Designing a minibinder for an Acetobacter CHRD domain-containing protein

Target sequence: MRSYYSSFLKTVLTAACITALATSAHAERSEHYSGTFAPERNAPTKASGKVDTLFYPAAHVLRYTASWKDLSGPMKVAHFHGPAAENKKAVPFATVHQTTPTSMSGSLLLTPQQEEMLRNGKVYLNLQTPAYPNGEVKAQLTQ

Starting binder sequence: QIGYPESLDGPFPVKRRKDPKTLTVWLFPALDDPEDLSVATVVEVPESAVKVEDRTRKNGRPYKAYTLRYNGKTYTAVSR

Modelled complex:
């Protein structure tokens, strides 16, 4: 064994710094899409919050964070939906859950169709609560 | 193809390259890292540089954990 990853451990002692891990490296910038939560279907809610996402085109990965307050009850589940313009409905394509009672973060691998929806402003995230099982608030994602 | 994280626990996706002995890996900074969160570091590493472990979730479902050390930091990802 030998070999190639030792700068990997900074333990050059054994493998002779051949840390073959002198690999190529470069940066990929993301595309930012964001939105704020607004009532879904005129729900009489005081809930507010925001969604920020970073899309990495070469990775096909969407990283997301969202936070909210004043939901009518505990958030049960959230979904990304598309394609839909702001006042339209679409089917869900990803199911996501909170990581704290008032926030979530995570990542998704997108299909080419979902990437196109996102770039065209046709993706939204909604939050479902016991009082609003089809969604209390939603945030349309735009650049 | 190596799994991409869909959970909070995985800071990087790992993709299989055209050369099966080499992987292209995206390294995302953690939220408490002062680096620009809008940028991912993309590295090419030998497949053997990524440690793979079998693990079990609280509900009994199996998953895999992937670990890479790069530039003094440890990066992890988990499968669905």
């Amino acid at each position: 064994m030998r070999s190639y990853y030792s700068s990997f451990l900074k333990t050059v002692l054994t493998a002779a710094c051949i840390t073959a891990l002198a690999t190529s490296a470069h940066a990929e910038r993301s595309e930012h899409y964001s939105g704020t939560f607004a009532p879904e279907r005129n729900a009489p809610t005081k809930a507010s919050g925001k969604v920020d996402t970073l899309f990495y085109p070469a990775a096909h990965v969407l990283r997301y964070t969202a936070s909210w307050k004043d939901l009518s009850g505990p958030m049960k589940v959230a979904h990304f939906h598309g394609p839909a313009a702001e006042n339209k409905k679409a089917v869900p394509f990803a199911t996501v859950h909170q990581t704290t009672p008032t926030s979530m973060s995570g990542s998704l691998l997108l299909t080419p169709q979902q990437e196109e929806m996102l770039r065209n402003g046709k993706v939204y995230l909604n939050l479902q609560t016991p009082a609003y099982p089809n969604g209390e608030v939603k945030a349309q994602l735009t650049q | 193809q190596i799994g991409y994280p869909e959970s909070l626990d995985g800071p990087f996706p790992v993709k299989r390259r055209k050369d099966p002995k080499t992987l292209t890996v995206w390294l995302f900074p953690a939220l408490d890292d002062p680096e620009d969160l809008s940028v991912a570091t993309v590295v090419e590493v030998p497949e053997s540089a990524v440690k793979v472990e079998d693990r079990t979730r609280k509900n009994g479902r199996p998953y895999k954990a992937y670990t890479l050390r790069y530039n003094g930091k440890t990066y992890t990802a988990v499968s669905r």

All structures and binding outcomes here are computed predictions, not measurements.

1. Could the replacement A40I boost the binder's predicted affinity for the target? Result: No, it is predicted to reduce binding. A40, on the binder's third strand, pairs its backbone with target E28 and rests its methyl group against target Y56. With isoleucine, the complex cannot be modelled with confidence, so the new contacts are unknown. A branched side chain may be too bulky for this spot.

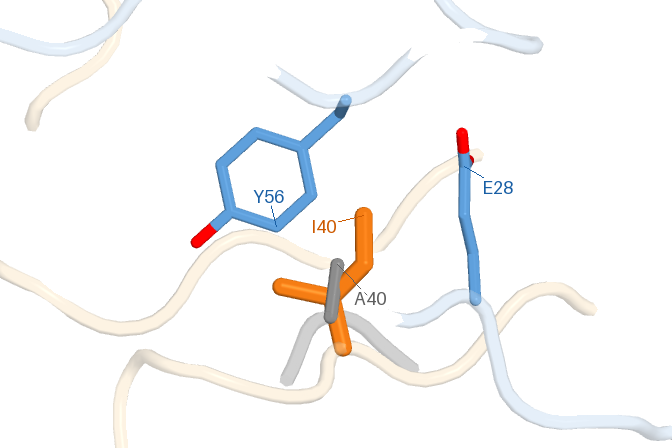
A40I beside target E28 and Y56, with the old side chain in gray, the new one in orange and target residues in blue. Each close-up shows one of several predicted models, with close polar atoms joined by dashes; the text follows the consensus of the predictions, so the two can differ.

2. Does P20K weaken or strengthen predicted binding? Result: It strengthens it in the model, and P20K enters the working design. Position 20 lies in a binder loop, where neither proline nor lysine makes steady contact with the target. The contacts do not explain the gain, though a freer backbone or the added positive charge could act indirectly.

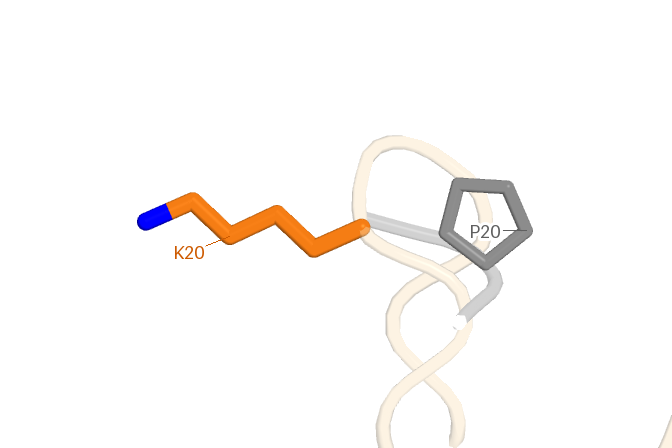
P20K, with the old binder laid onto the new pose and no target residue close enough to draw.

3. Is the S38L variant worth synthesizing if the goal is tighter binding? Result: No, it is expected to bind worse. The binder's loop residue S38 hydrogen-bonds to target S30 through its backbone and to target R29 through its hydroxyl. Leucine keeps the backbone bonds but has no polar group to offer the arginine, which may account for the decline.

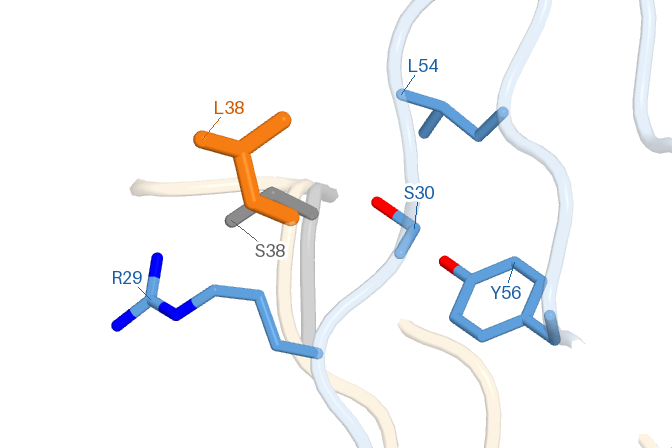
S38L with target R29, S30, L54 and Y56.

4. Could E44T raise the computed affinity? Result: No, binding is predicted to fall. On the binder's third strand, E44 pairs with the backbone of target T23 and S24 and makes a further backbone hydrogen bond to T23. Threonine keeps the pairing but trades that extra bond for a side-chain bond to S24. The exchange looks nearly even, so the contacts give no clear reason for the loss.

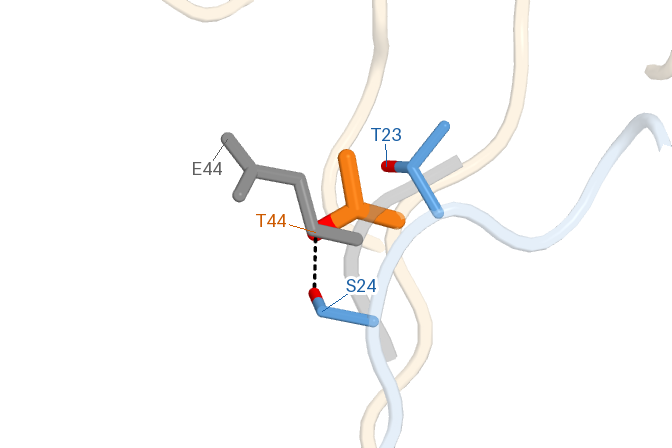
E44T with target T23 and S24.

5. Does L68W weaken or strengthen modelled binding? Result: It weakens it greatly. Neither side chain at this position on the binder's fifth strand has a steady target contact. Yet the pose shifts, binder E44 loses its backbone pairing with target T23, and binder V45 leaves target A22. The large indole ring may disturb the binder's own packing, with effects that reach the interface.

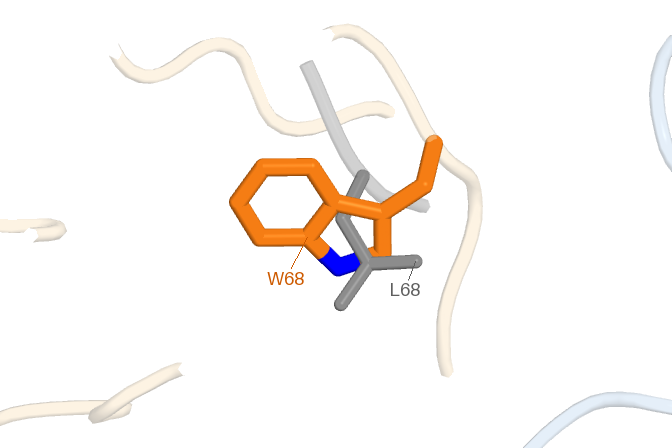
L68W, with the old binder superimposed on the new pose and no target residue within drawing range.

6. Is P5A worth making in pursuit of tighter binding? Result: No, the prediction is for weaker binding. P5 sits in the binder's N-terminal loop without any steady hold on the target, and alanine has none either. Proline restricts the backbone, so it may help shape this loop, but the contacts offer no explanation.

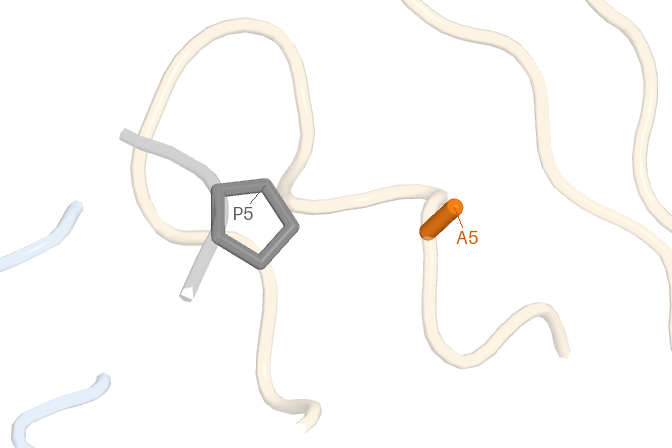
P5A, with the old binder overlaid on the new pose and no target residue near enough to show.

7. Could Y4E boost predicted binding? Result: No, it reduces it in the model. Y4, in the same binder loop, lies against target A59 and L109 and hydrogen-bonds to the backbone of A59. Glutamate keeps none of these contacts. A tyrosine can cover nonpolar side chains while donating a hydrogen bond, and a carboxylate is probably ill suited to either job.

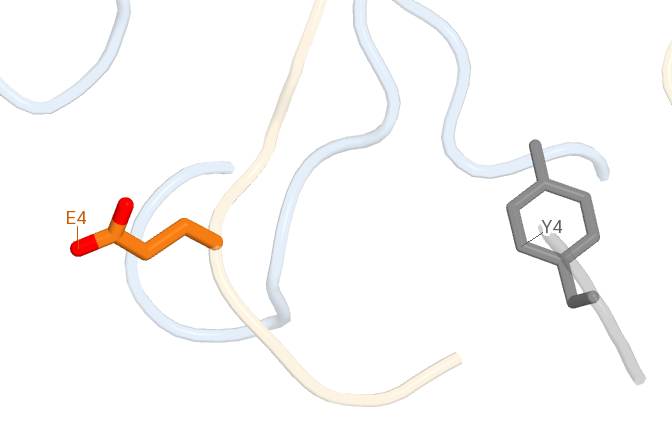
Y4E, with the old binder laid onto the new pose and no target residue close enough to draw.

8. Does A30V weaken or strengthen computed binding? Result: It weakens it. The binder's loop residue A30 only grazes target R63, and the larger valine has no steady contact at all. Farther away, binder E44 loses a backbone hydrogen bond to target T23. Valine's branching may alter the loop's shape instead of filling space at the interface.

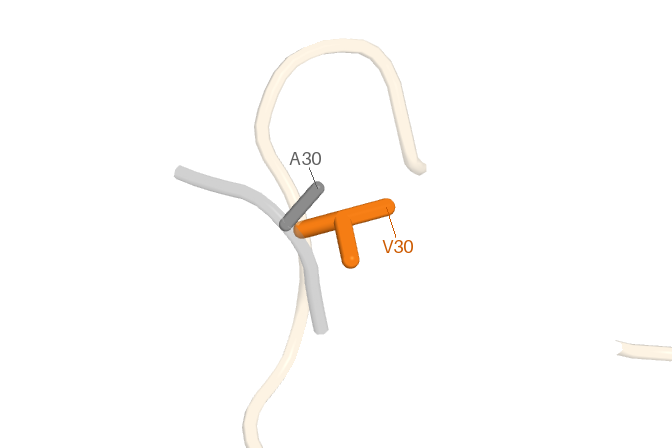
A30V, with the old binder superimposed on the new pose and no target residue within drawing range.

9. Is P29D worth synthesizing as a route to higher affinity? Result: No, it is expected to bind worse. This binder loop position hydrogen-bonds to target R63 through its backbone with either residue, and aspartate adds no salt bridge to the arginine. The pose shifts: binder P34 meets target D52, while binder E35 forms a salt bridge with target K50 but also approaches the like-charged D52. That repulsion, together with the loss of binder L37's backbone bond to target Y56, may outweigh the gains.

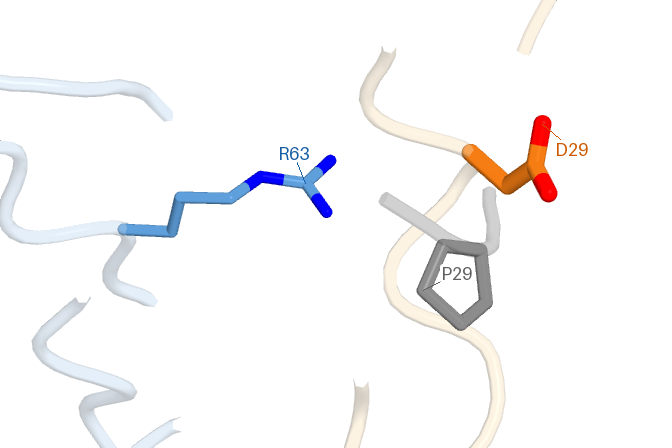
P29D with target R63.

10. Could P5D improve the modelled affinity? Result: No, it is predicted to lower it. Like proline, aspartate at this binder loop position makes no steady target contact. The pose shifts and binder E44 gains a hydrogen bond to target S24, without an overall benefit. Alanine and aspartate both fare worse here, which suggests that losing the proline ring is the common cause.

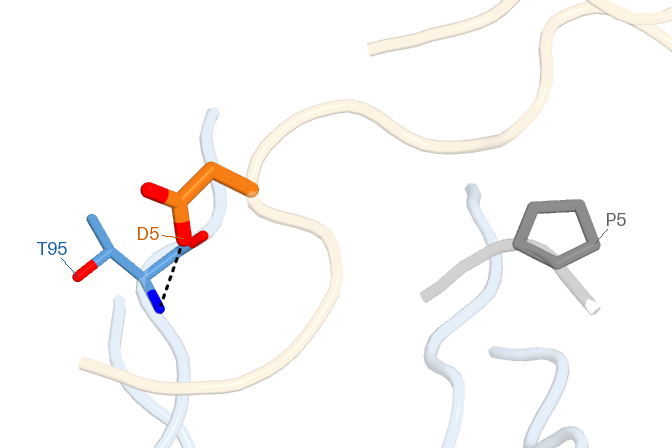
P5D near target T95, with the old binder overlaid on the new pose.

11. Does P13A weaken or strengthen predicted binding? Result: It strengthens it greatly, and P13A joins P20K in the working design. P13, on the binder's first strand, presses against target V61, which alanine merely brushes. The pose shifts, and the preceding binder loop gains hydrogen bonds: the S7 side chain to the backbone of target L109, the D9 side chain to the backbone of target S107, and the G10 backbone to S107. Binder E44 gives up its backbone bonds to target T23 and S24. Removing the rigid ring plausibly lets the loop settle along the target strand, a trade that seems to more than repay those losses.

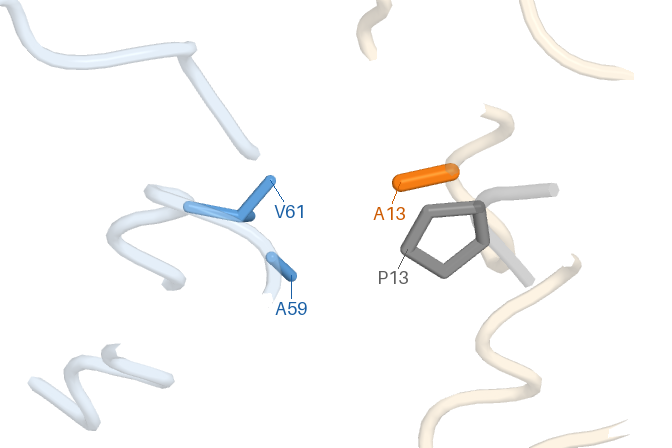
P13A with target A59 and V61.

12. Is E6Q worth making if tighter binding is the aim? Result: No, it is predicted to bind far worse. The binder's loop residue E6 makes only glancing contact with target L109, and neutral glutamine packs against it more fully. However, binder S7, D9 and G10 lose their hydrogen bonds to target L109 and S107. The closer contact, or the missing charge, may draw the loop out of its bonding position.

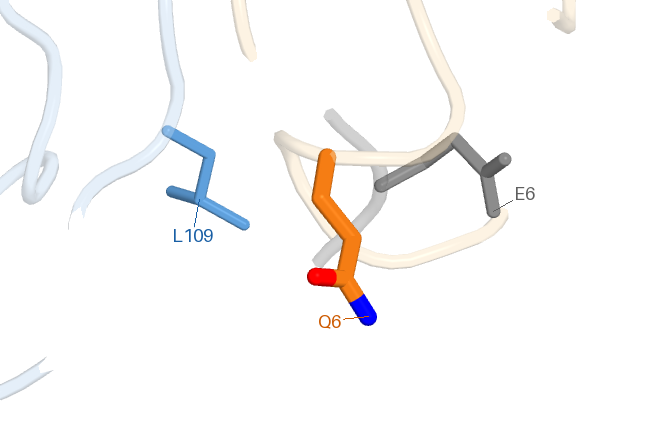
E6Q with target L109.

13. Could P11A boost the computed affinity? Result: No, binding is expected to drop. The binder's loop residue P11 lightly touches target R63, and alanine loses that contact. Also gone are binder S7's bond to target L109, binder V42's packing on target A27, and binder R80's bond to the backbone of target T95. Unlike the proline at 13, this one may steady a useful loop shape.

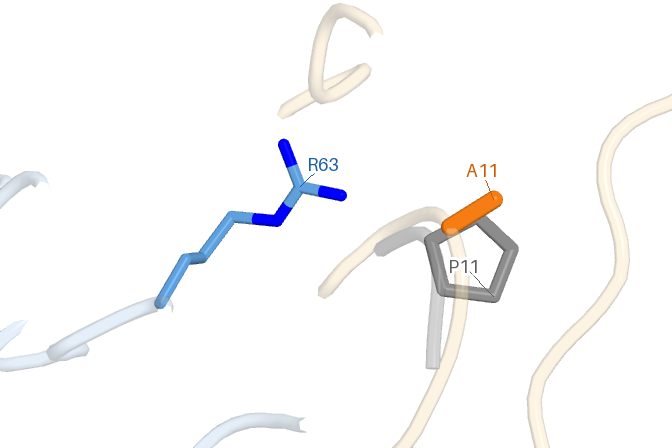
P11A with target R63.

14. Does L31P weaken or strengthen modelled binding? Result: It weakens it. L31 reaches from a binder loop to lie against target R63 and S105, whereas proline holds neither. Binder G10 also loses its bond to target S107, and binder F28 and V42 lose their packing on target V61 and A27, respectively. Proline probably lacks the reach, and may also bend the loop unfavorably.

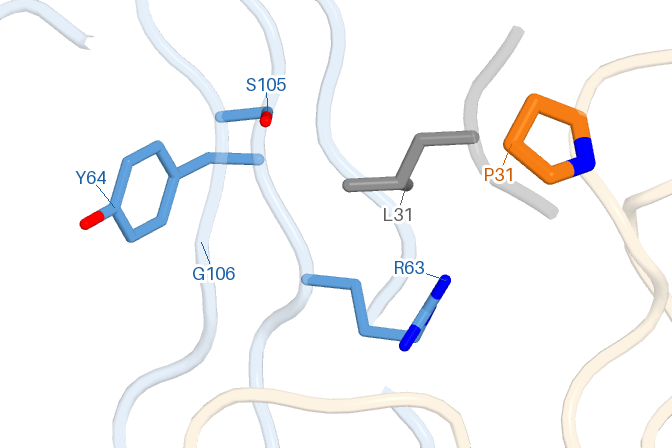
L31P with target R63, Y64, S105 and G106.

15. Is the R80E variant worth synthesizing for tighter binding? Result: No, its predicted binding is far worse. R80, the binder's C-terminal residue, hydrogen-bonds to target Y64 and to the backbone of target T95 and S107, and packs against target L108. Glutamate makes no steady contact, and the bonds from binder S7, D9 and G10 disappear too. Arginine's long side chain can donate to several backbone carbonyls at once, a role that a shorter acceptor presumably cannot fill.

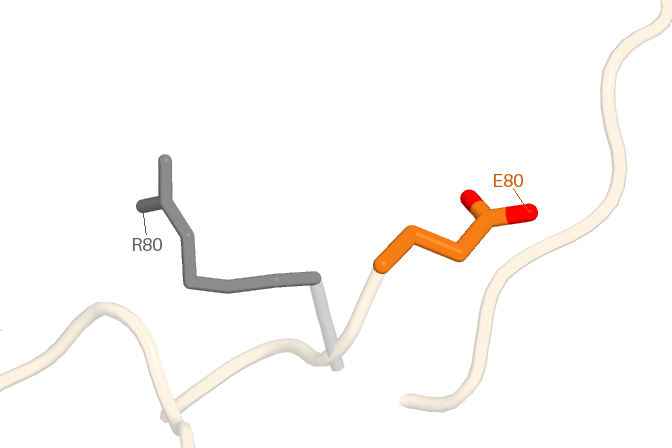
R80E, with the old binder laid onto the new pose and no target residue close enough to draw.

16. Could L31W raise predicted affinity? Result: No, binding is expected to stay about level, and the working design keeps leucine. In this binder loop, tryptophan retains the contact with target R63, gives up S105, and spreads over L54, Y64 and T65. The backbone of binder L8 gains a bond to target S107, and binder S38 bonds to target R29. Taken with L31P, this suggests that the site wants a side chain with reach but does not reward extra bulk.

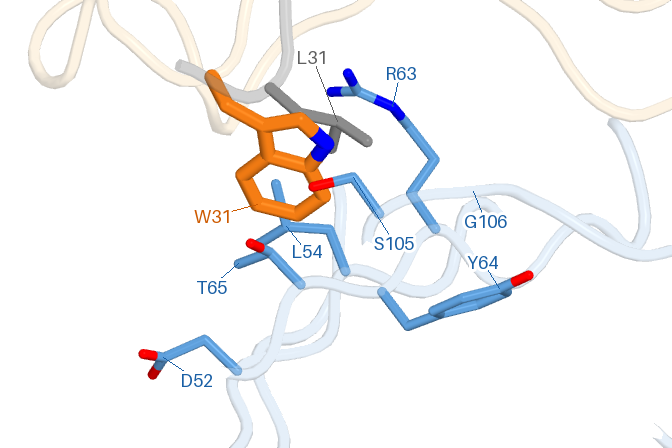
L31W with target D52, L54, R63, Y64, T65, S105 and G106.

17. Does A40M weaken or strengthen computed binding? Result: It weakens it greatly. Alanine on the binder's third strand pairs with the backbone of target E28 and fits against target Y56, while methionine leaves no reliable pose to inspect. Since both a flexible side chain and the branched isoleucine fare worse, size is the likeliest obstacle.

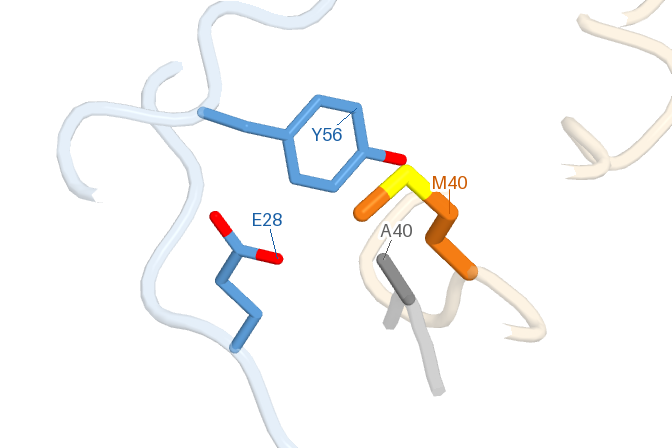
A40M with target E28 and Y56.

18. Is S7F worth making in search of higher affinity? Result: No, it is modelled as binding far worse. The binder's loop residue S7 touches target L109 and hydrogen-bonds to its backbone. Phenylalanine covers target S107, L108 and L109 but cannot form that bond. Binder D9 and G10 also lose their bonds to S107, and binder W26 no longer packs against target E28. Broader nonpolar contact seems a poor substitute for hydrogen bonding along this strand.

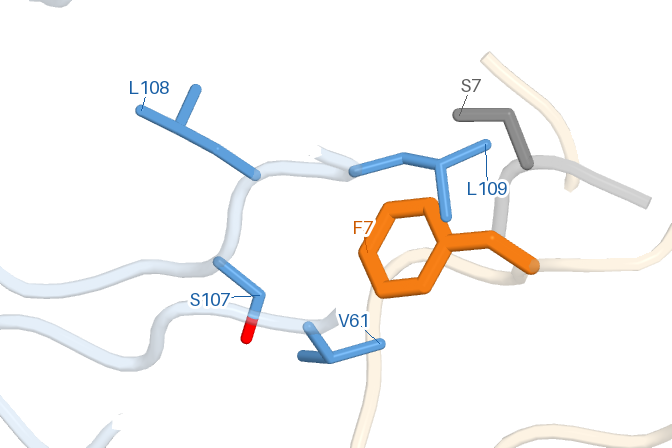
S7F with target V61, S107, L108 and L109, the old binder overlaid on the new pose.

19. Could F28L boost modelled binding? Result: No, it is predicted to reduce it greatly. From a binder loop, the F28 ring spans target Y56, V61 and R63, while leucine reaches only Y56 and R63. The backbone of binder L8 gains a bond to target S107, and binder V42 gains contact with target E28. However, binder D9 and G10 lose their bonds to S107, and binder R80 loses its bond to target T95. The broad, flat ring probably seats the binder in a way that leucine cannot.

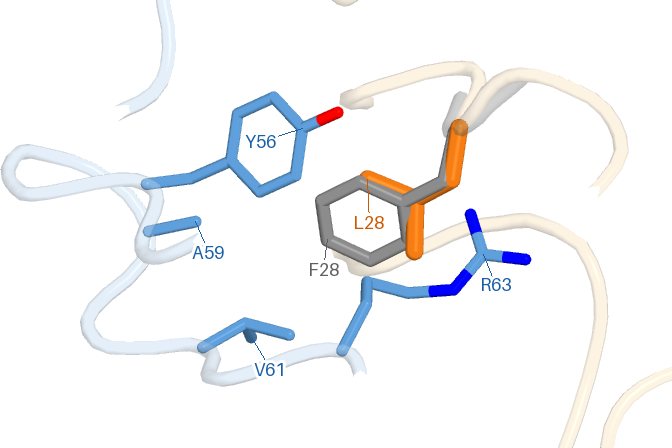
F28L with target Y56, A59, V61 and R63.

The best design overall carries P13A+P20K. Its predicted binding is far better than that of the starting binder, and its interface is modelled with confidence.

Final binder sequence: QIGYPESLDGPFAVKRRKDKKTLTVWLFPALDDPEDLSVATVVEVPESAVKVEDRTRKNGRPYKAYTLRYNGKTYTAVSR

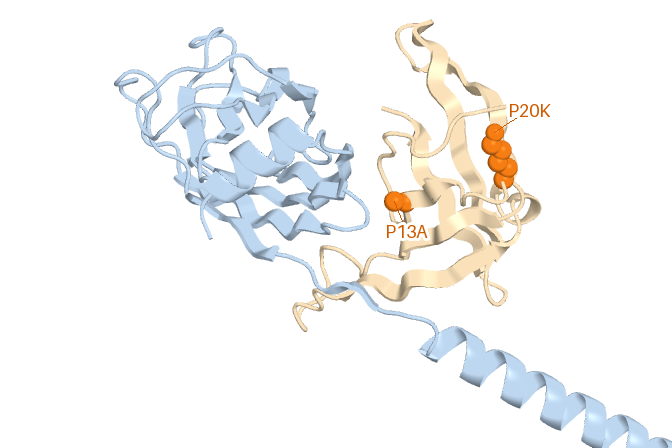
The whole final complex, with the target in pale blue, the binder in pale orange and the side chains that differ from the start as orange spheres.

The predictions favor a binder that engages three parts of this target. The first is the stretch from target A25 to S30. Binder S38, A40 and V42 pair their backbones with target S30, E28 and H26, respectively, while binder V39, V42 and V43 supply compact nonpolar contacts. Position 40, facing target Y56, is best kept as small as alanine, and serine is preferred to leucine at 38.

The second is the surface around target Y56, V61 and R63, where the models favor an aromatic ring at binder position 28 and leucine or tryptophan at 31. Nearby, binder W26 hydrogen-bonds to target E28 and covers A58 and A59, although no variant tests it.

The third is the target strand from S107 to L109, with neighboring Y64 and T95. It favors hydrogen-bonding partners: serine at binder position 7, aspartate at 9, the backbone of G10, and arginine at 80. Alanine at 13 appears to let the binder's loop reach this strand.

Elsewhere in the binder, the predictions favor keeping Y4, E6, K20, A30, E44 and the prolines at 5, 11 and 29, though several of these preferences have no clear explanation in the contacts. They argue against added bulk at 7, 40 or 68, proline at 31, and charge reversal at 80. Above all, they disfavor gaining local packing at the cost of the hydrogen bonds to target S107 and L109.